# Fitting a minibinder to an ABC transporter subunit

The target is an ABC transporter ATP-binding protein, the kind of subunit that powers transport across membranes. Its site spans helices and loops, mixing hydrophobic side chains with histidines, lysines and arginines.

Target sequence: MSGDIPILSTKGISKSFGGLQALIDVSFEVYRGEVFGIIGPNGSGKTTLINCITGFIKIDSGTVYFKEKNITGWKAHKIAHEGIARTFQIMRPYYSLPAYKNLIIPLWSPRARKIGGWRGGGKHGDRDTVAVDILEEIGFERDSKVPYKIASTLPTGYQKRLELARCIAVRPEIIFCDEVFSGLSMSEIAGMLPLIEKMKSDGITLIMIEHRLRELFRVADRVMALNFGEKIAEGEPFVVIEDKRVKEAYLGTEEV

Starting minibinder, 84 residues: DEEELKEALKEFLKEIFKELLDEAKAEKYAETVVKKILKDEDIRKEFKKLSESSDDSDLMEAIADDPDILHFVLYPIEEFLQKN

Here is the predicted structure of the unmutated complex.
Amino acid sequence: MSGDIPILSTKGISKSFGGLQALIDVSFEVYRGEVFGIIGPNGSGKTTLINCITGFIKIDSGTVYFKEKNITGWKAHKIAHEGIARTFQIMRPYYSLPAYKNLIIPLWSPRARKIGGWRGGGKHGDRDTVAVDILEEIGFERDSKVPYKIASTLPTGYQKRLELARCIAVRPEIIFCDEVFSGLSMSEIAGMLPLIEKMKSDGITLIMIEHRLRELFRVADRVMALNFGEKIAEGEPFVVIEDKRVKEAYLGTEEV
Amino acid sequence: DEEELKEALKEFLKEIFKELLDEAKAEKYAETVVKKILKDEDIRKEFKKLSESSDDSDLMEAIADDPDILHFVLYPIEEFLQKN
Repeated sequence: MSGDIPILSTKGISKSFGGLQALIDVSFEVYRGEVFGIIGPNGSGKTTLINCITGFIKIDSGTVYFKEKNITGWKAHKIAHEGIARTFQIMRPYYSLPAYKNLIIPLWSPRARKIGGWRGGGKHGDRDTVAVDILEEIGFERDSKVPYKIASTLPTGYQKRLELARCIAVRPEIIFCDEVFSGLSMSEIAGMLPLIEKMKSDGITLIMIEHRLRELFRVADRVMALNFGEKIAEGEPFVVIEDKRVKEAYLGTEEV
Repeated sequence: DEEELKEALKEFLKEIFKELLDEAKAEKYAETVVKKILKDEDIRKEFKKLSESSDDSDLMEAIADDPDILHFVLYPIEEFLQKN
């Protein structure tokens, strides 16, 4: 029915390391406003795929499109400038600085400044104000001291939210979330799910790698399963997890 | 010409460090990071091209708006902060 153009697509992405085929002919599409999950056992190629798409690893063959633009082979910082952000991209948060100060460098980025993240007026006050505004949207209470605490003193759930806030600060169209549920309690994840839904409703497309499948499936619209570098299934989360090939991939590994 | 580039980059870095830290540290840290950035010949070539395509009054703005700044300046600042 819809003639929508995908916001991200890959065609035949392949990558080898010294003869080991980490990715084999991986093709998929993600549509604007989706929460798209990438699942599979450890060693299935999930992280390599994201590294290839985001420009941290050079692909051997295939193409990557962002909207209608061929971004194959672009450097990571050029891809980031176009509006594709990633949690834990190059560096972790500066744990010796206050939480809100961790947004200052992303807010200095050319993309953030071009879109008006640091110009005065309305929601675009000085960068400190914008940083606290973003933190509030991701669940830091403005009238608490939490946005101003040294980042290393924050509970793990808040540190994960800080990573998302750093991505939001560059005004992305796509965020790659690399295991943002990892290390969190059920209560902490439950608190993050509404924030993920808000980012989606604000027009951000989310591509999420997770091992916590039950939690991922509470927010994901579609998922793709990888095994030994190949896409073995794609579709609605509960249909994909019941696919025989997917079930066998997880049974064939020790995911303990 | 190279001194002008160094001063423009230093002033850009000082503005960022003032927002992150305090005025006293901003000068020292900006000086340190400028030296590290300009040790790389490829980076110096890129910034020299930028300065030649801009008039002198706009050099700092041209540096700040360049999409390659993420790689050459902003990420090295983040790397420096992780170590200090």

Every structure and shift in binding here is computed; none is measured. Each mutant is made from, and compared with, the best design so far, called the baseline. Residues belong to the binder unless marked as the target's.

## Around target Tyr94 and Arg113

Leu21 grazes target Leu97, Asp65 forms a salt bridge with target Arg113, and Gln82 touches target Met91 and Tyr94 while hydrogen-bonding to the target's Arg92 backbone. What do Leu21→Ala, Asp65→His and Gln82→Glu do?

Predicted binding is greatly reduced, and no reliable pose emerges. Disturbed polar contacts may contribute, but no single change can be blamed.

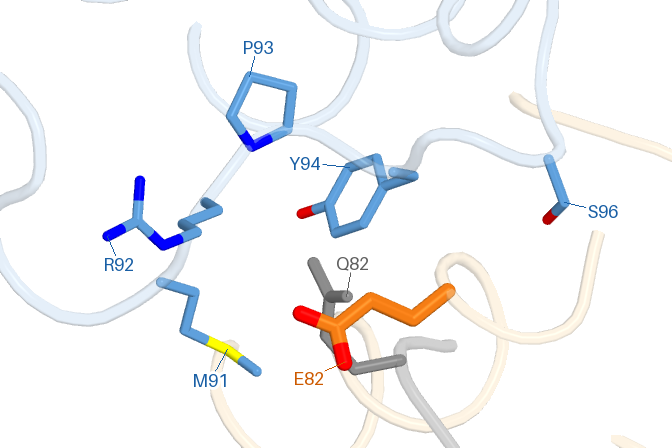
Gln82→Glu overlaid near target Met91, Arg92 and Tyr94, with the old side chain gray, the new orange and target residues blue. The close-ups each come from a single predicted structure, whose polar contacts are dashed; the text follows the consensus of the predictions, so the two can differ.

Phe12 rests on target Trp108 and Glu79 on target Met91, while Glu78 hydrogen-bonds to target Tyr94 and pairs with target Arg166. How do Phe12→Tyr, Glu78→Ile and Glu79→Trp fare?

The mutant scores far below the baseline. Tyr12 keeps its partner, but the binder shifts, leaving Ile78 and Trp79 without lasting contacts. Losing the acid facing target Arg166 is a plausible cause.

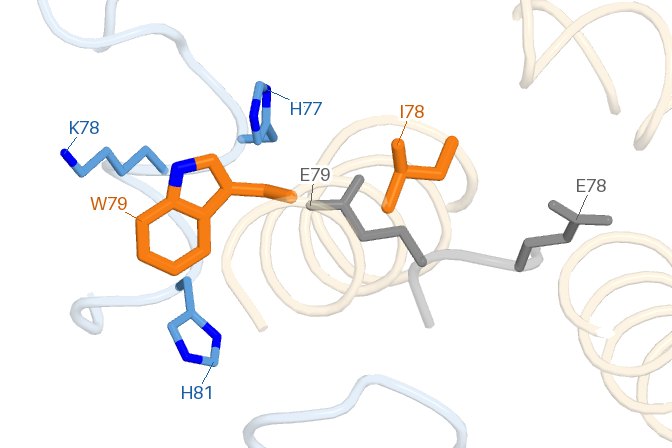
Glu78→Ile and Glu79→Trp overlaid near target His77, Lys78 and His81.

Ala64's backbone hydrogen-bonds to target Arg113, and Leu81 lies against target Tyr94. What follows from Ala64→Asn and Leu81→Met?

The pair is predicted to be helpful and enters the baseline. Asn64 adds a side-chain hydrogen bond to target Arg113, and Met81 extends to target Leu97; either could explain the gain. Asp65 loses its salt bridge, while Asp68 gains one with target Lys78.

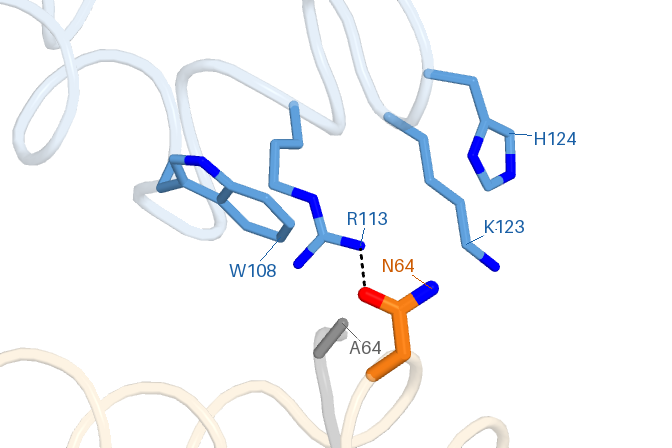
Ala64→Asn beside target Trp108 and Arg113.

Leu20 touches target Ile104 and Ile105, Asp65 is now unpaired, and Glu78 engages target Tyr94 and Arg166. What about Leu20→Trp, Asp65→Lys and Glu78→Met?

This mutant is far less likely to bind, by the model, and cannot be placed reliably. Tryptophan may be too bulky, and removing two acids probably suits this basic surface poorly.

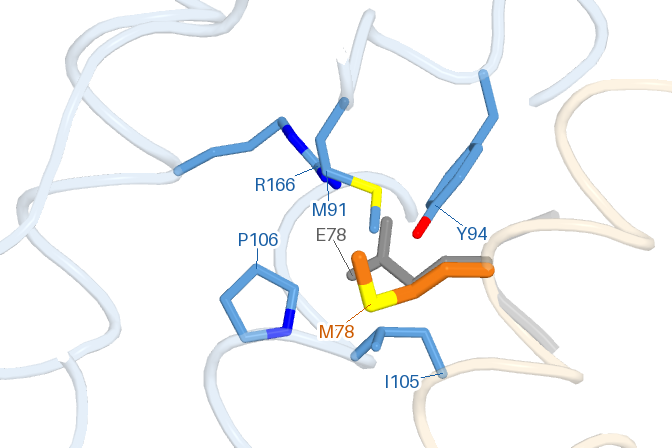
Glu78→Met overlaid near target Tyr94, Ile105 and Arg166.

Starting from those same contacts, how do Leu20→Met and Glu78→Asp compare?

Predicted binding is improved, and both changes are kept. Met20 reaches target Tyr94 and Leu97 as well as both isoleucines, while Asp78 preserves the hydrogen bond and salt bridge. Flexible methionine may fill the hydrophobic patch better, though the shorter acid could also contribute.

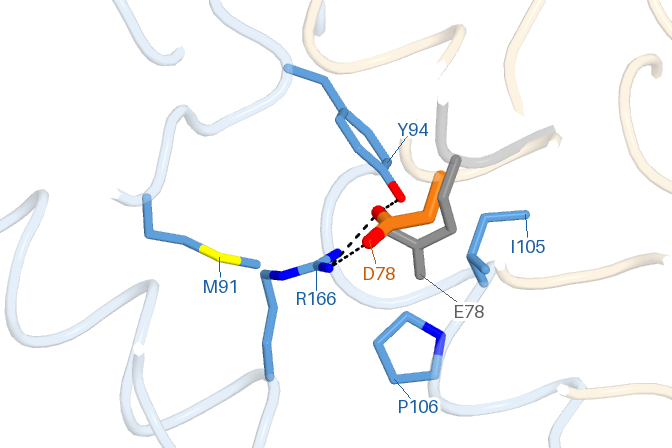
Glu78→Asp beside target Tyr94, Ile105 and Arg166.

## Around target Trp108 and Pro110

Asp66 has no stable partner, and Leu74 sits against target Ile105 and Trp108. What happens with Asp66→Glu and Leu74→Phe?

The mutant scores below the baseline. Phe74 touches target Trp108, Ser109 and Pro110 but leaves Ile105, and Met20 loses target Tyr94. The ring may fit this hydrophobic patch less well than leucine.

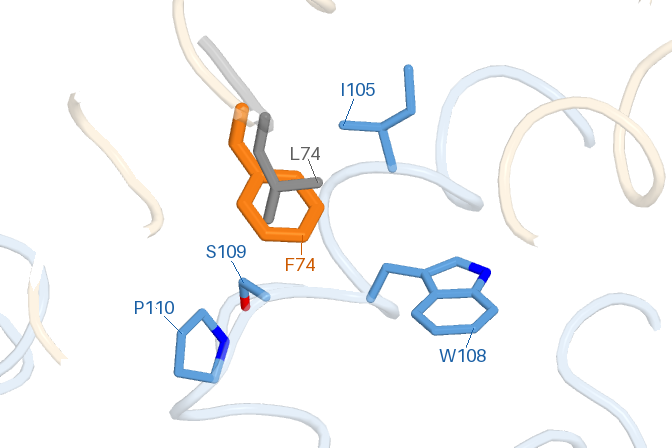
Leu74→Phe among target Ile105, Trp108, Ser109 and Pro110.

Glu19 pairs with target Arg127 and hydrogen-bonds to target Trp108, while Leu70 rests on target Pro110. Where do Glu19→Gln and Leu70→Asn lead?

They are predicted to be very harmful. Asn70 still touches the proline and Gln19 hydrogen-bonds to both partners, but the salt bridge is gone. That suggests the charge matters, although the two changes are not separated.

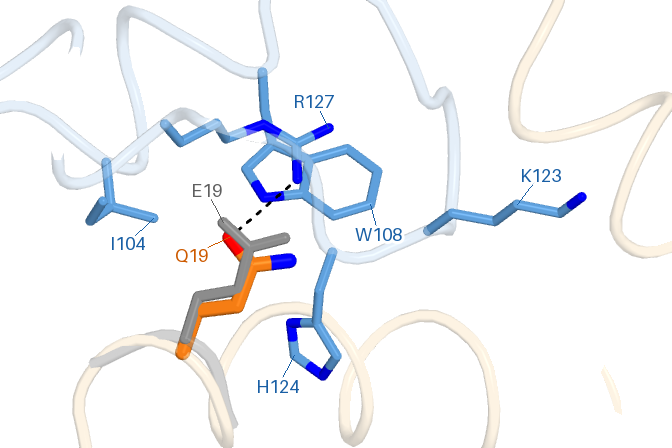
Glu19→Gln beside target Trp108, His124 and Arg127.

Phe12 brushes target Trp108, Ile16 presses against it, and Tyr75 meets target His77. What comes of Phe12→Leu, Ile16→Gln and Tyr75→His?

Predicted binding is sharply reduced, with no dependable pose to inspect. A polar glutamine against the tryptophan, or a smaller ring at 75, may weaken the packing.

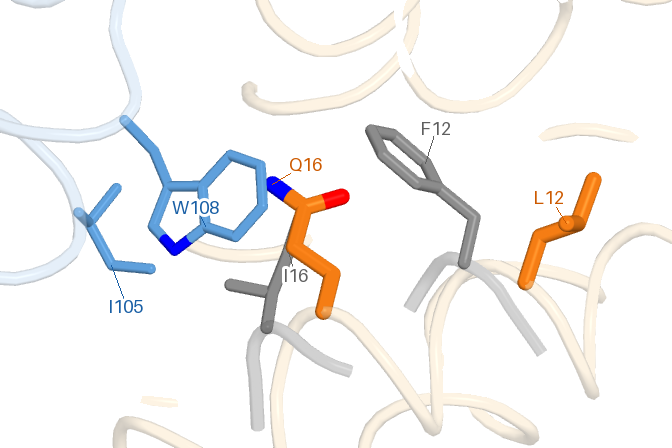
Ile16→Gln and Phe12→Leu overlaid near target Ile105 and Trp108.

Asp65 remains unpaired, and Pro67, in a loop, touches target His81. How does the model treat Asp65→Glu and Pro67→His?

Predicted binding is essentially unchanged, so the baseline stays. His67 adds contact with target His77 and Glu65 remains free. An extra contact need not bring a gain.

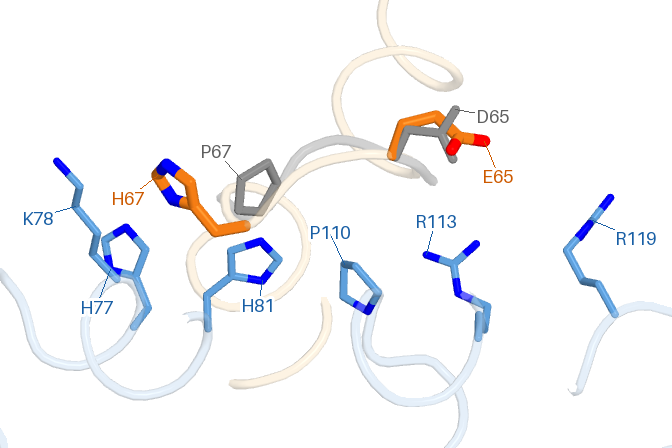
Pro67→His and Asp65→Glu with target His77, His81 and Arg113.

Glu19 holds target Arg127 and Trp108, Glu61 has no lasting contact, and Gln82 lies on target Arg92 and Tyr94. What do Glu19→Met, Glu61→Ile and Gln82→Tyr bring?

The mutant scores far below the baseline, and its placement is uncertain. Methionine cannot form a salt bridge, which again hints that position 19 needs its acid.

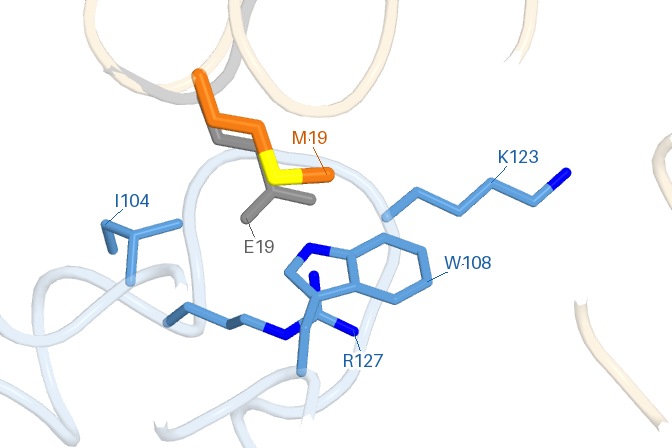
Glu19→Met with target Ile104, Trp108 and Arg127.

Leu70 contacts target Pro110, and the terminal Asn84 skims target Ser96. What about Leu70→Ala and Asn84→Gln?

These changes are predicted to be harmless, but are not kept. Ala70 only grazes target His77 and Pro110, and Gln84 behaves like its predecessor. Leucine's bulk at 70 seems dispensable.

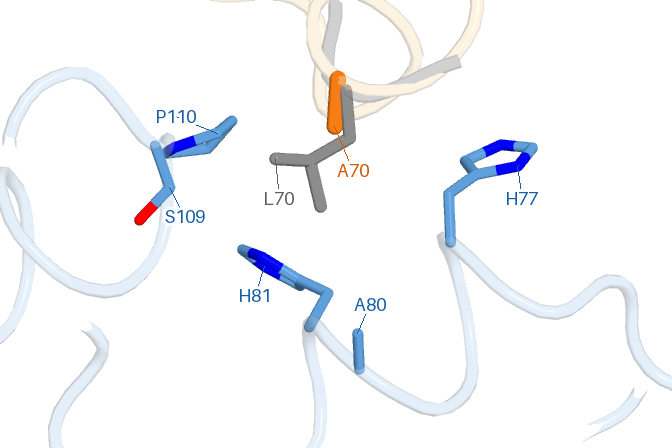
Leu70→Ala near target His77 and Pro110.

Phe12 lightly touches target Trp108, Leu70 meets target Pro110, and Phe72 has no steady partner on the target. How do Phe12→Leu, Leu70→Ser and Phe72→Tyr fare?

The mutant scores above the baseline and replaces it. The new side chains make little or no target contact, so they offer no direct explanation. Elsewhere, Asn64 gains a hydrogen bond to target Trp108 as Glu19 loses its own, and Asp65 regains target Arg113, suggesting a subtle resettling.

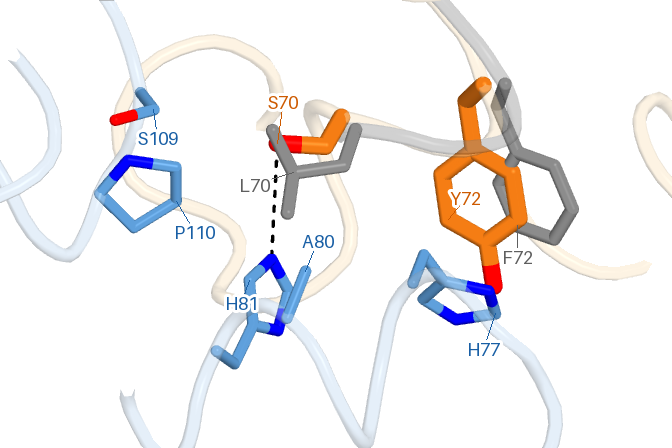
Leu70→Ser and Phe72→Tyr near target His77, Ser109 and Pro110.

## Target His77 and the surrounding surface

His71 and Tyr75, a helical turn apart, both lean on target His77. What results from His71→Thr and Tyr75→Met?

By the model, the mutant is much less likely to bind. It docks differently, with neither new residue holding the target. The two rings may help set the binder's orientation.

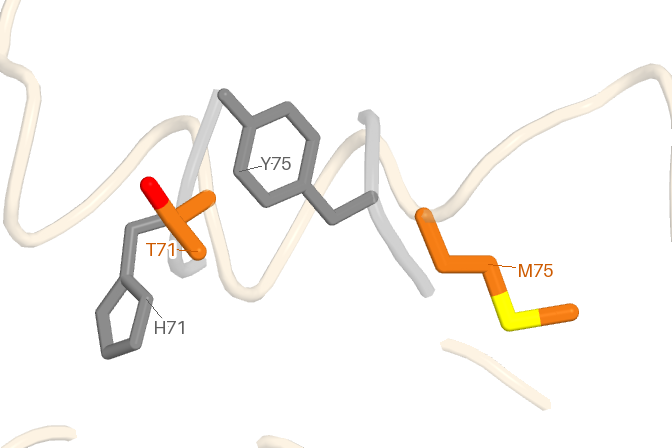
Tyr75→Met and His71→Thr overlaid, with no target residue near enough to draw.

With Tyr75 on target His77 and the binder's Ile77 on target Ile105, what do Tyr75→Met and Ile77→Met do?

Predicted binding is greatly reduced. In a different pose, Met75 has no stable contact and Met77 meets target Tyr94 and Leu97. Shape probably matters here as well as hydrophobicity.

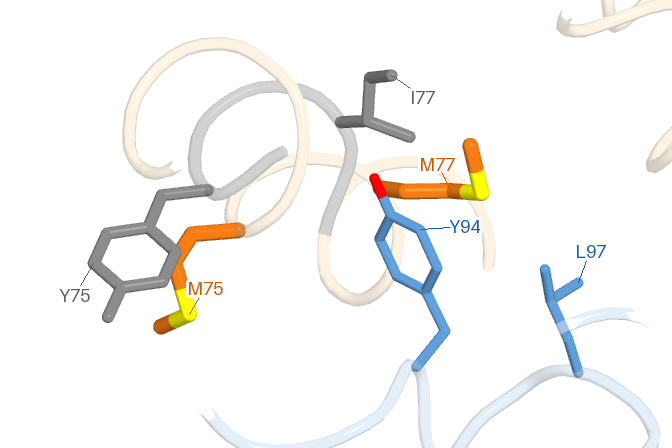
Ile77→Met and Tyr75→Met overlaid near target Tyr94 and Leu97.

Glu3 and Met60 have no lasting target contacts, whereas His71 touches target His77. Where do Glu3→Ser, Met60→Gln and His71→Thr lead?

The combination is predicted to be harmful. Thr71 still reaches the histidine, but Asp65 and Asp68 lose their salt bridges. Threonine may support this edge less well, or the other changes may act through the fold.

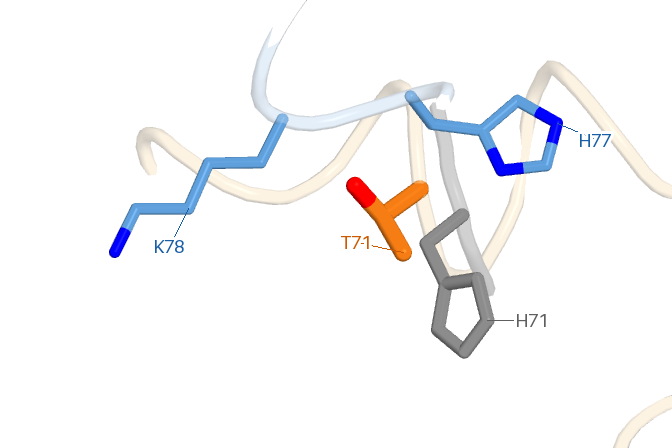
His71→Thr beside target His77 and Lys78.

Glu46 and Ser51 make no steady contact with the target, while Asp65 pairs with target Arg113. What follows from Glu46→Gln, Ser51→Ala and Asp65→Asn?

This mutant scores far below the baseline. It sits differently, with Asn65 against target His77 and Ala80. Lost negative charge may be responsible, more than that particular bridge, which earlier baselines lack.

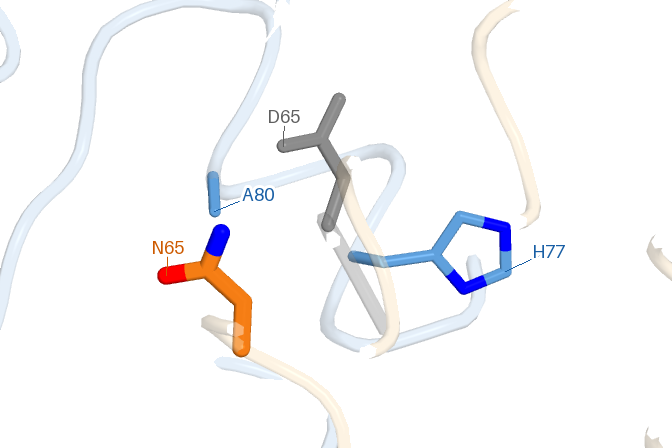
Asp65→Asn overlaid near target His77 and Ala80.

Glu15 just reaches target Trp108, and Asp42 has no regular partner. How do Glu15→Lys and Asp42→Glu compare with the baseline?

They are predicted to be strongly harmful. Lys15 lies against the tryptophan, but in another pose. The contacts do not explain the loss, though reversing a charge near a basic site may.

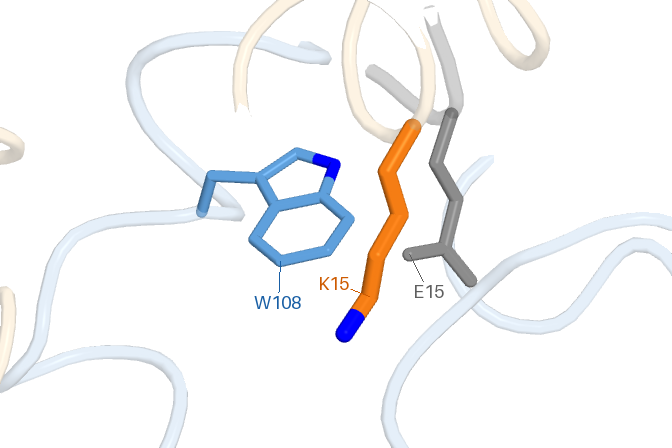
Glu15→Lys beside target Trp108.

His71 rests on target His77, and the binder's Ile77 on target Ile105. What if His71→Thr and Ile77→Met come together, leaving Tyr75 intact?

Predicted binding is steeply reduced. The binder shifts, Thr71 loses contact and Met77 moves to target Tyr94. Tyr75 alone apparently cannot preserve the arrangement.

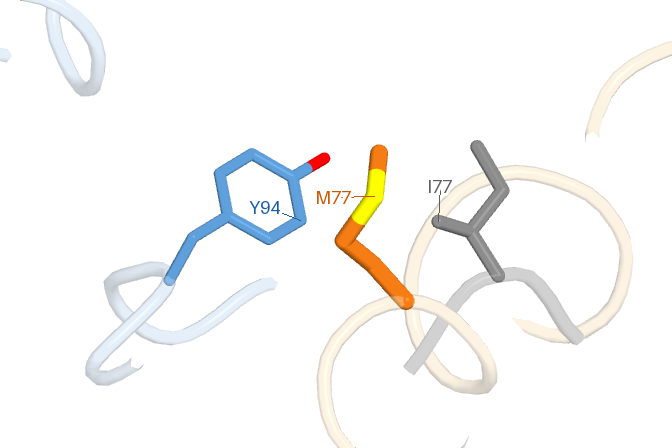
Ile77→Met overlaid near target Tyr94.

## The whole interface

The best design carries Phe12→Leu, Leu20→Met, Ala64→Asn, Leu70→Ser, Phe72→Tyr, Glu78→Asp and Leu81→Met. It scores far above the start, and its interface is predicted with confidence.

Its sequence: DEEELKEALKELLKEIFKEMLDEAKAEKYAETVVKKILKDEDIRKEFKKLSESSDDSDLMEAINDDPDISHYVLYPIDEFMQKN

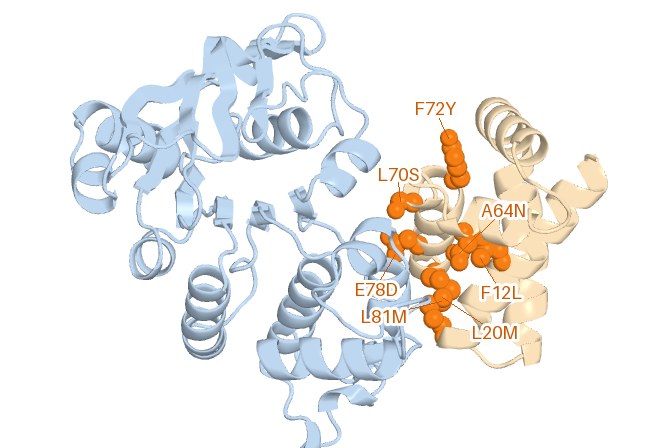
The final complex, with the target pale blue, the binder pale orange and side chains that differ from the start as orange spheres.

The predictions favor a hydrophobic center: methionines at 20 and 81 over target Tyr94 and Leu97, Ile16 and Leu74 on target Trp108, and Ile77 on target Ile105. Around it they favor acids at 19, 65, 68 and 78, facing target Arg127, Arg113, Lys78 and Arg166 respectively. Asn64 supplies hydrogen bonds, the rings of His71 and Tyr75 meet target His77, and position 70 can be small.

Because every mutant combines changes, these preferences are inferences. Taken together, the predictions argue against removing interface acids, adding lysine at 15 or 65, putting large rings at 20 or 74, and swapping the shapes at 71, 75 and 77 for threonine or methionine.